Target, acyl carrier protein from Anaplasmataceae: MEGDEARMGANGLSPNGGSSSANVSEDVRATVLEAVVDCLKLKDEQKQSLSGTTNLAKDFNLDSLDFVDLIMSLEERFSIEISDEEAQKLETIDDICKYIEGKSGAA

Starting binder, a nanobody: EVQLLESGGGLVQPGGSLRLSCAASGRTLSTAGTAWFRQAPGKERELVSEIRRSGRIEYADSVKGRFTISRDNSKNTLYLQMNSLKPEDTAVYYCNAAYIIDGRFAIYWGQGTLVTVSS

Predicted complex (target, then binder):
Amino acid sequence: MEGDEARMGANGLSPNGGSSSANVSEDVRATVLEAVVDCLKLKDEQKQSLSGTTNLAKDFNLDSLDFVDLIMSLEERFSIEISDEEAQKLETIDDICKYIEGKSGAA
Amino acid sequence: EVQLLESGGGLVQPGGSLRLSCAASGRTLSTAGTAWFRQAPGKERELVSEIRRSGRIEYADSVKGRFTISRDNSKNTLYLQMNSLKPEDTAVYYCNAAYIIDGRFAIYWGQGTLVTVSS
Repeated sequence: MEGDEARMGANGLSPNGGSSSANVSEDVRATVLEAVVDCLKLKDEQKQSLSGTTNLAKDFNLDSLDFVDLIMSLEERFSIEISDEEAQKLETIDDICKYIEGKSGAA
Repeated sequence: EVQLLESGGGLVQPGGSLRLSCAASGRTLSTAGTAWFRQAPGKERELVSEIRRSGRIEYADSVKGRFTISRDNSKNTLYLQMNSLKPEDTAVYYCNAAYIIDGRFAIYWGQGTLVTVSS
């Protein structure tokens, strides 16, 4: 642990090396999945079928307004703005994660 | 391309009424999920009422019994009748239309109309 975690102080130095960008990607993914589960009120069976290739419109038969709720939740959780044009490109969980990682500059 | 234009906002005393309109162009609202959202200063935008693509209507608890959402497809216009207005209803009100086009979501927002409820 961690010297120089200080400022952080705790570098949380992982023995796997400083894959901080990988940790950010996993944090982004976890947050996106939470938003999807919460906004769409997914049941346990649906949660277990989630993957990066899950298509939000097709695989869950969502109403168009459920997607609006999801976009607004993502904007809040990540403190970003997602334009109408950008939102139209977000078809899968992977699309969302990639978009957010691109916004953070950590990719 | 869909454009949404809100109107009908203004200054009104507590207990008063206003009717908001949202005229749409570019695509019919009859195939959209449509909604009114509002955003008070310093707060997040919140759902006020919606008409889903199925026709199902929902209201936020804070406006039930006071607000009525409706849509006139022949005029391609969404409405919000707001009665018994309270100071806490003060916000910019936004029209929202969301479509599924070729298996993809498409979301459109209006520019907003300001409602101020103050004595």

No experimental measurements are involved: structures and binding effects alike are computed. Numbering is sequential along each chain, not by an antibody scheme.

The site centers on a target helix bearing Ser64 and the hydrophobic Leu65, Phe67, Val68, Ile71 and Met72, bordered by acidic Asp63, Asp66 and Glu91. The binder meets the hydrophobic surface mainly with its CDR3 loop and framework, while CDR1 reaches target Ser64 and CDR2 faces the aspartates. Each binder mutant is compared with the baseline, the best design so far.

The first mutant has tryptophan in place of Arg52, a CDR2 residue that forms salt bridges with target Asp63 and Asp66. This binder is predicted to engage the target less tightly than the baseline does. The indole rests against target Asp63 and Leu65, and binder Trp109 gains a backbone hydrogen bond to target Asp84, but these probably cannot repay the lost charge pairing.

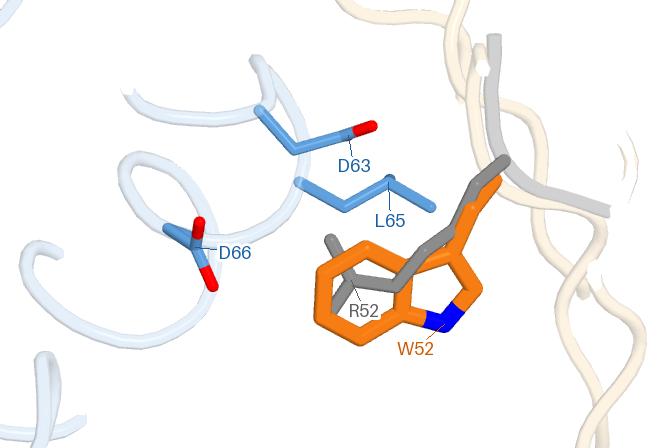
Tryptophan (orange) in place of Arg52 (gray), with target Asp63, Leu65 and Asp66 (blue). Each close-up shows one of several predicted models, with close polar atoms joined by dashes; only those that persist from model to model count as bonds in the text.

In CDR3, serine in place of Phe105 accompanies arginine in place of Tyr108. Phe105 lies against target Leu56, Ala57, Ser64 and Phe67, while Tyr108 grazes Asp84 and Gln88. The pair seems strongly unfavorable to predicted binding. No reliable bound arrangement emerges; loss of the phenyl ring is a plausible but unisolated cause.

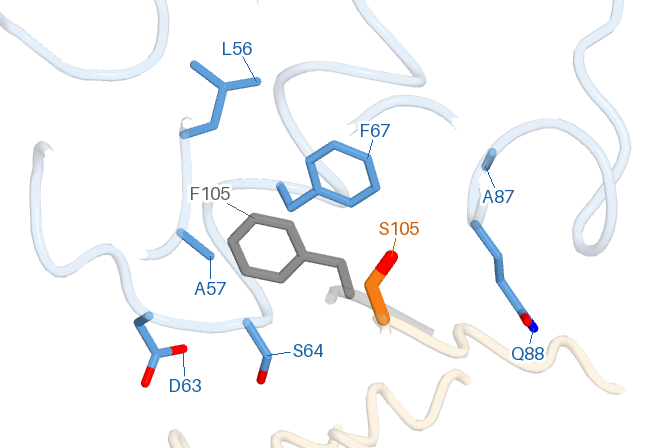
Serine in place of Phe105, overlaid on the baseline pose, with target Leu56, Ala57, Ser64 and Phe67.

Leucine in place of Ile51 and isoleucine in place of Arg53 alter CDR2, where Ile51 skims target Leu65 and Arg53 skims Asp63 and Ser64. The binder is now expected to bind less readily. Leu51 stays marginal and Ile53 makes no lasting contact, although binder Arg52 gains one with target Leu65. A hydrophobic residue at 53 may suit this polar patch poorly.

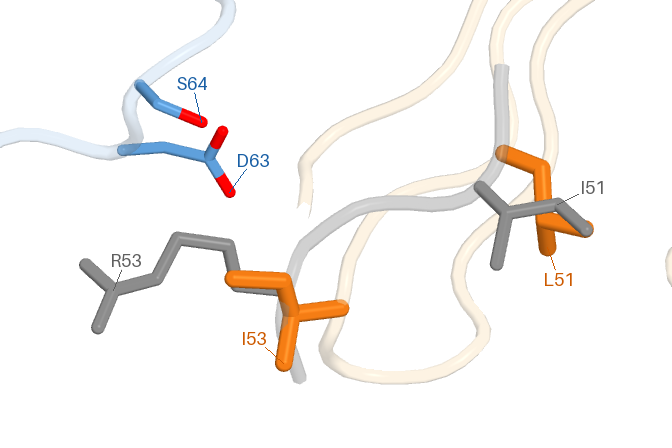
Leucine in place of Ile51 and isoleucine in place of Arg53, with target Asp63 and Ser64.

Lysine in place of Arg52 keeps the positive charge that pairs with target Asp63 and Asp66. The change decreases predicted affinity. Lysine still touches Asp63 but forms a salt bridge only with Asp66, suggesting that arginine's broad guanidinium group spans the two carboxylates better.

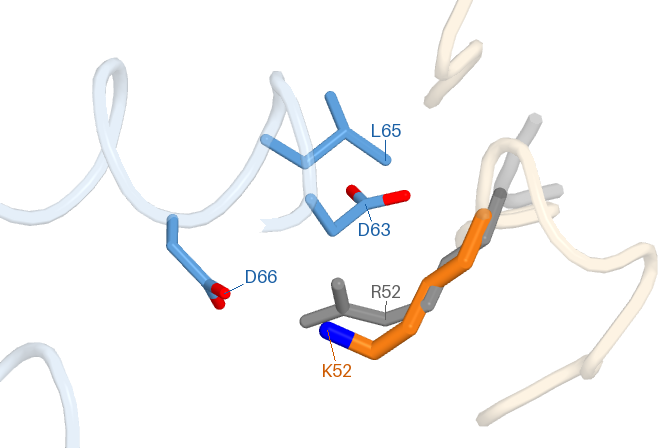
Lysine in place of Arg52, with target Asp63, Leu65 and Asp66.

The next mutant has glutamate in place of Arg104, the salt-bridge partner of target Glu91, and leucine in place of Phe105, which sits against target Leu56 and Phe67. It is predicted to engage the target far less tightly than the baseline. Its placement is uncertain; charge repulsion and loss of the ring could each contribute.

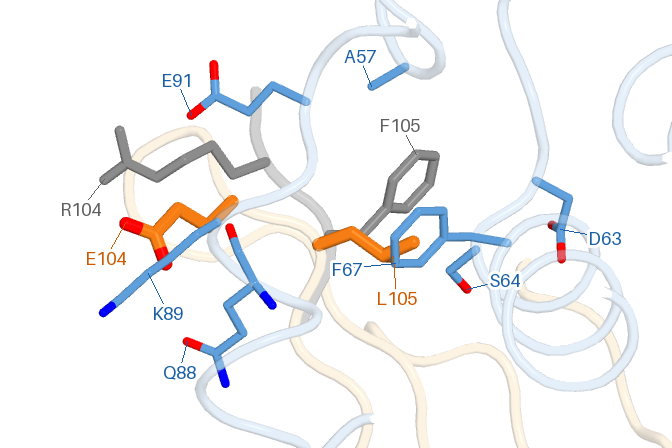
Glutamate in place of Arg104 and leucine in place of Phe105, overlaid on the baseline pose, with target Phe67 and Glu91.

Histidine in place of Arg52 and arginine in place of Phe105 change both the partner of the target aspartates and the ring beside target Phe67. Together they appear highly unfavorable to computed binding. The complex cannot be modelled with confidence. Histidine is mostly uncharged, and arginine brings charge to a largely nonpolar patch, so either may be responsible.

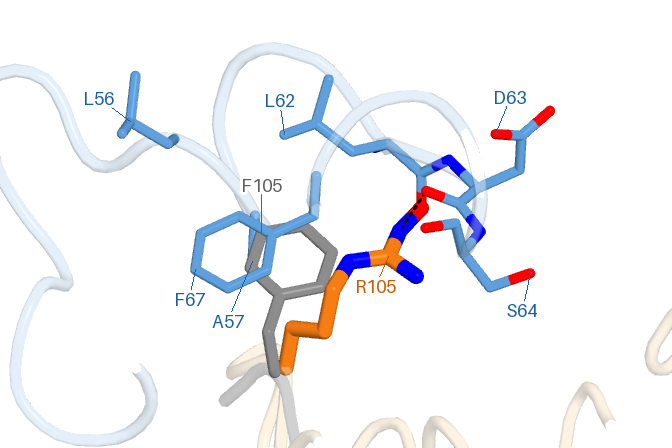
Arginine in place of Phe105, with target Leu56, Ala57, Leu62 and Phe67.

Threonine in place of Arg53 comes with histidine in place of Tyr108. Arg53 only brushes target Asp63 and Ser64, as Tyr108 does Asp84 and Gln88. The binder is now predicted to bind more readily and becomes the baseline. Thr53 settles against target Asp63 with backbone and side-chain hydrogen bonds, while His108 grazes Asp84. The contacts point to threonine, though neither mutation is tested alone.

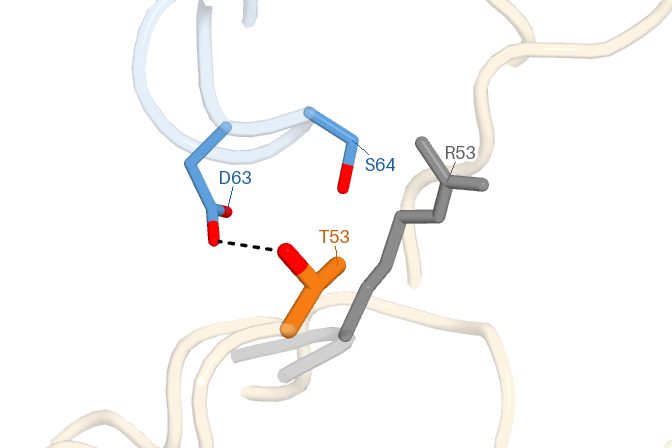
Threonine in place of Arg53, with target Asp63 and Ser64.

Threonine in place of Gly33 adds a side chain where the CDR1 backbone hydrogen-bonds to target Ser64. The change sharply decreases predicted affinity. No dependable complex results, perhaps because such a close approach leaves no room for the side chain.

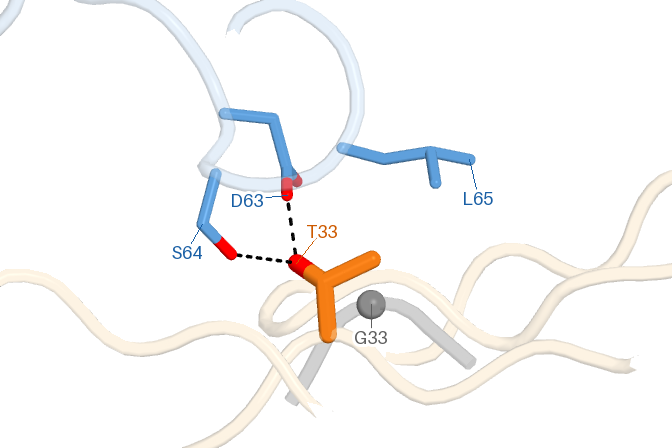
Threonine in place of Gly33, with target Asp63, Ser64 and Leu65.

Lysine in place of Gly33, the partner of target Ser64, is combined with isoleucine in place of Phe105, whose target contacts now include Leu62. This binder is expected to engage the target far less tightly than the baseline. Its position is unresolved; crowding at 33 and loss of the aromatic ring are both plausible causes.

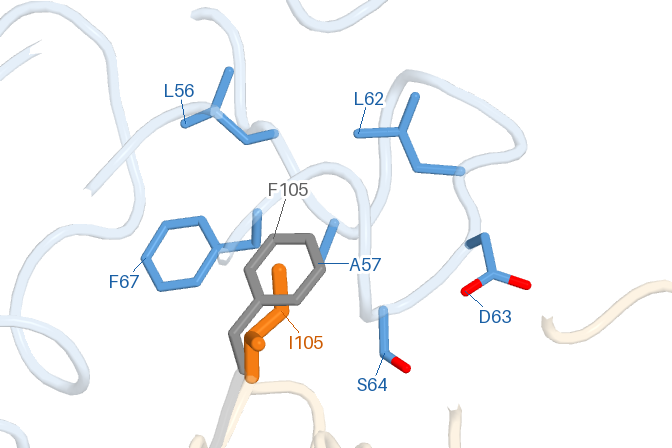
Isoleucine in place of Phe105, overlaid on the baseline pose, with target Leu56, Ala57, Leu62 and Phe67.

Methionine in place of Gly33 and histidine in place of Thr53 alter residues hydrogen-bonded to target Ser64 and Asp63, respectively. The combination seems very unfavorable to predicted binding. No trustworthy arrangement is found, as with the other Gly33 replacements, although histidine may share the blame.

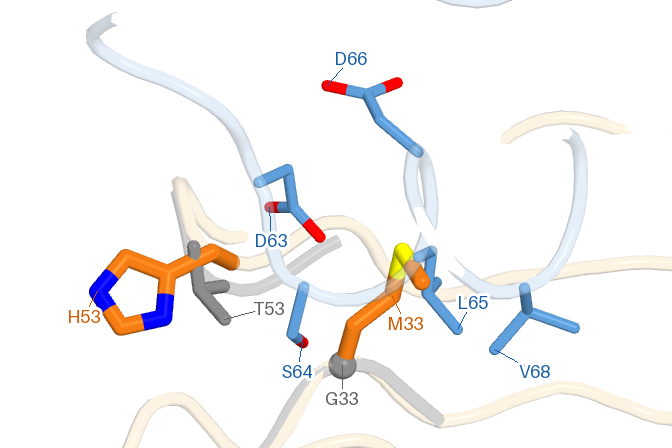
Methionine in place of Gly33 and histidine in place of Thr53, overlaid on the baseline pose, with target Asp63, Ser64 and Leu65.

In CDR3, methionine in place of Asn96 and threonine in place of Ile100 change residues that contact target Val68 and Ser64, respectively. The binder is now computed to bind less readily. Met96 reaches target Leu65 and Val68, but binder Trp109 loses its Val68 contact and Thr100 only skims target Ala57 and Ser64. The longer methionine may compete with Trp109 for space.

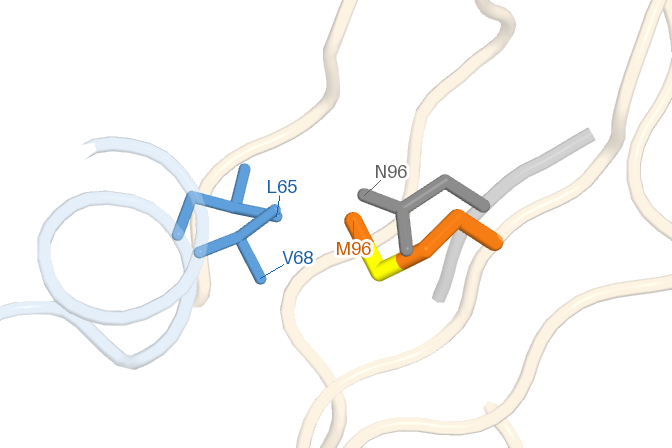
Methionine in place of Asn96, with target Leu65 and Val68.

Valine in place of Asn96 and histidine in place of Ile100 revisit those contacts with target Val68 and Ser64. The change increases predicted affinity, and both mutations join the baseline. Val96 touches target Val68 only lightly, while His100 lies against target Ala57. A compact residue at 96, the new ring contact or both may account for the gain.

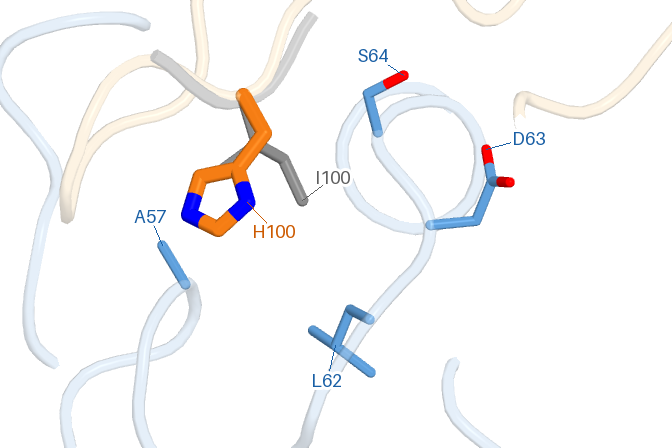
Histidine in place of Ile100, with target Ala57, Leu62, Asp63 and Ser64.

Tyrosine in place of Glu50, which rests on target Leu65, is paired with phenylalanine in place of Val96, which grazes target Val68. This binder is predicted to engage the target far less tightly than the baseline. Its contacts cannot be assigned reliably, but two added rings may overfill the space against the helix.

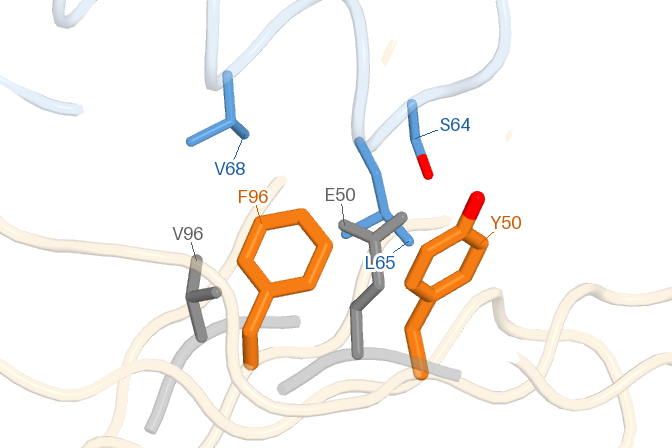
Tyrosine in place of Glu50 and phenylalanine in place of Val96, with target Ser64, Leu65 and Val68.

Tryptophan in place of Thr53 changes a hydrogen-bond partner of target Asp63. It appears strongly unfavorable to modelled binding. Trp53 loses those bonds and scarcely reaches the aspartate, suggesting that this position needs a small polar residue.

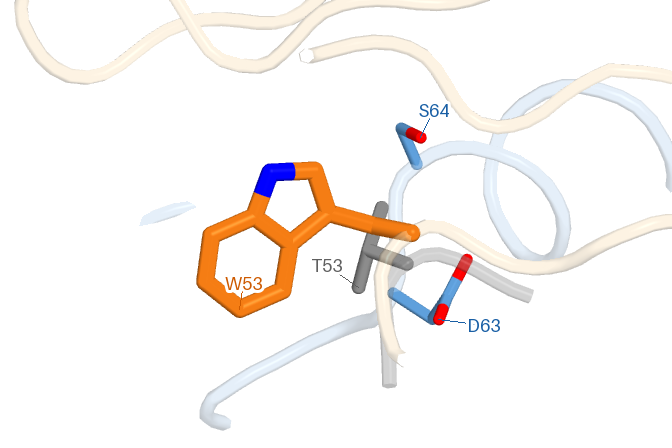
Tryptophan in place of Thr53, with target Asp63 and Ser64.

Asparagine in place of Thr53 puts an amide at the same contact with target Asp63. The binder is expected to bind about as before, so threonine stays. Asn53 keeps the backbone bond to Asp63 and trades the side-chain bond for bonds to target Ser64, apparently an even exchange. Binder His100 also gains a hydrogen bond to the target Ala57 backbone.

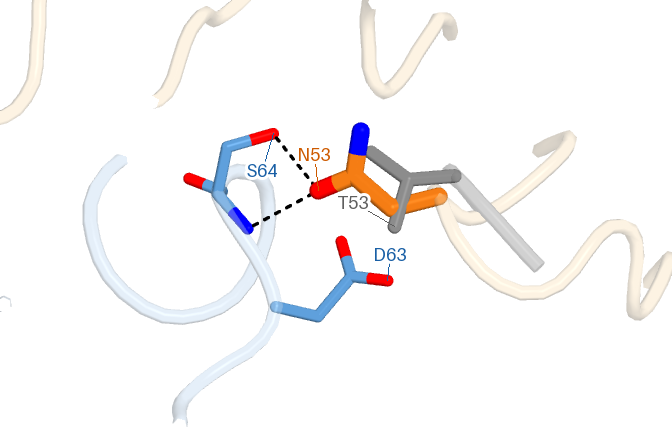
Asparagine in place of Thr53, with target Asp63 and Ser64.

Serine in place of Gly103 adds a hydroxyl where CDR3 lightly brushes target Asn55, Ala57, Lys58 and Glu91. The change increases predicted affinity and is kept. Ser103 makes a backbone hydrogen bond to target Asn55, leans on Lys58 and hydrogen-bonds to Glu91, while binder His100 bonds to the target Ala57 backbone. These links probably secure CDR3 against the target's loops.

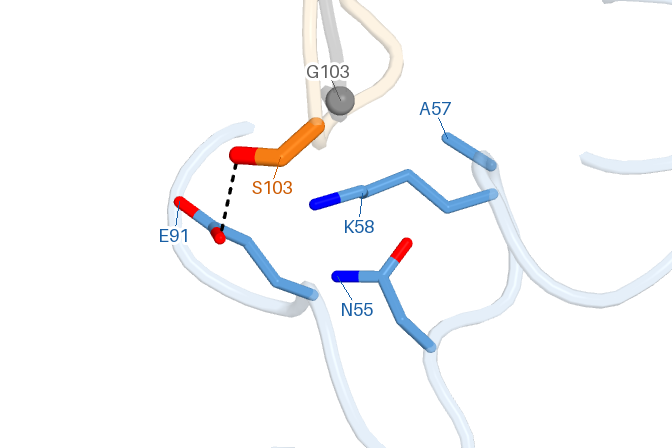
Serine in place of Gly103, with target Asn55, Ala57, Lys58 and Glu91.

The best design overall carries Thr53, Val96, His100, Ser103 and His108. It is predicted to bind far better than the starting binder, with a confidently modelled interface.

Final binder: EVQLLESGGGLVQPGGSLRLSCAASGRTLSTAGTAWFRQAPGKERELVSEIRTSGRIEYADSVKGRFTISRDNSKNTLYLQMNSLKPEDTAVYYCVAAYHIDSRFAIHWGQGTLVTVSS

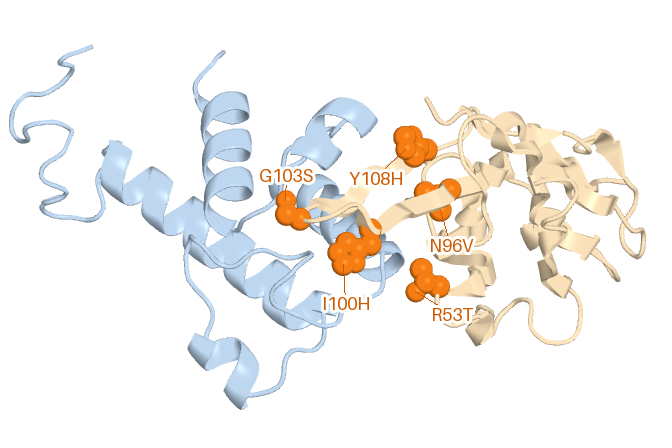
The final complex, with the target pale blue, the binder pale orange and side chains that differ from the start as orange spheres.

The predictions favor a binder that covers the target's hydrophobic surface and meets its rim with polar groups. Binder Phe105 lies against target Leu56, Leu62 and Phe67, while Phe37, Ile107 and Trp109, none of them varied, cover the helix from Phe67 to Met72. At the rim, the preferred residues are arginine at 52 for target Asp63 and Asp66, threonine or asparagine at 53 for Asp63, and serine at 103 for Asn55 and Glu91. Glycine is favored at 33, beside target Ser64, and valine at 96 with histidine at 100 is favored as a pair.

The predictions argue against a side chain at 33, weaker charge pairing at 52 and bulky hydrophobic residues at 53. Replacing Phe105, reversing the charge at 104 and enlarging 50 or 96 also look unfavorable, although that evidence comes only from combined mutations.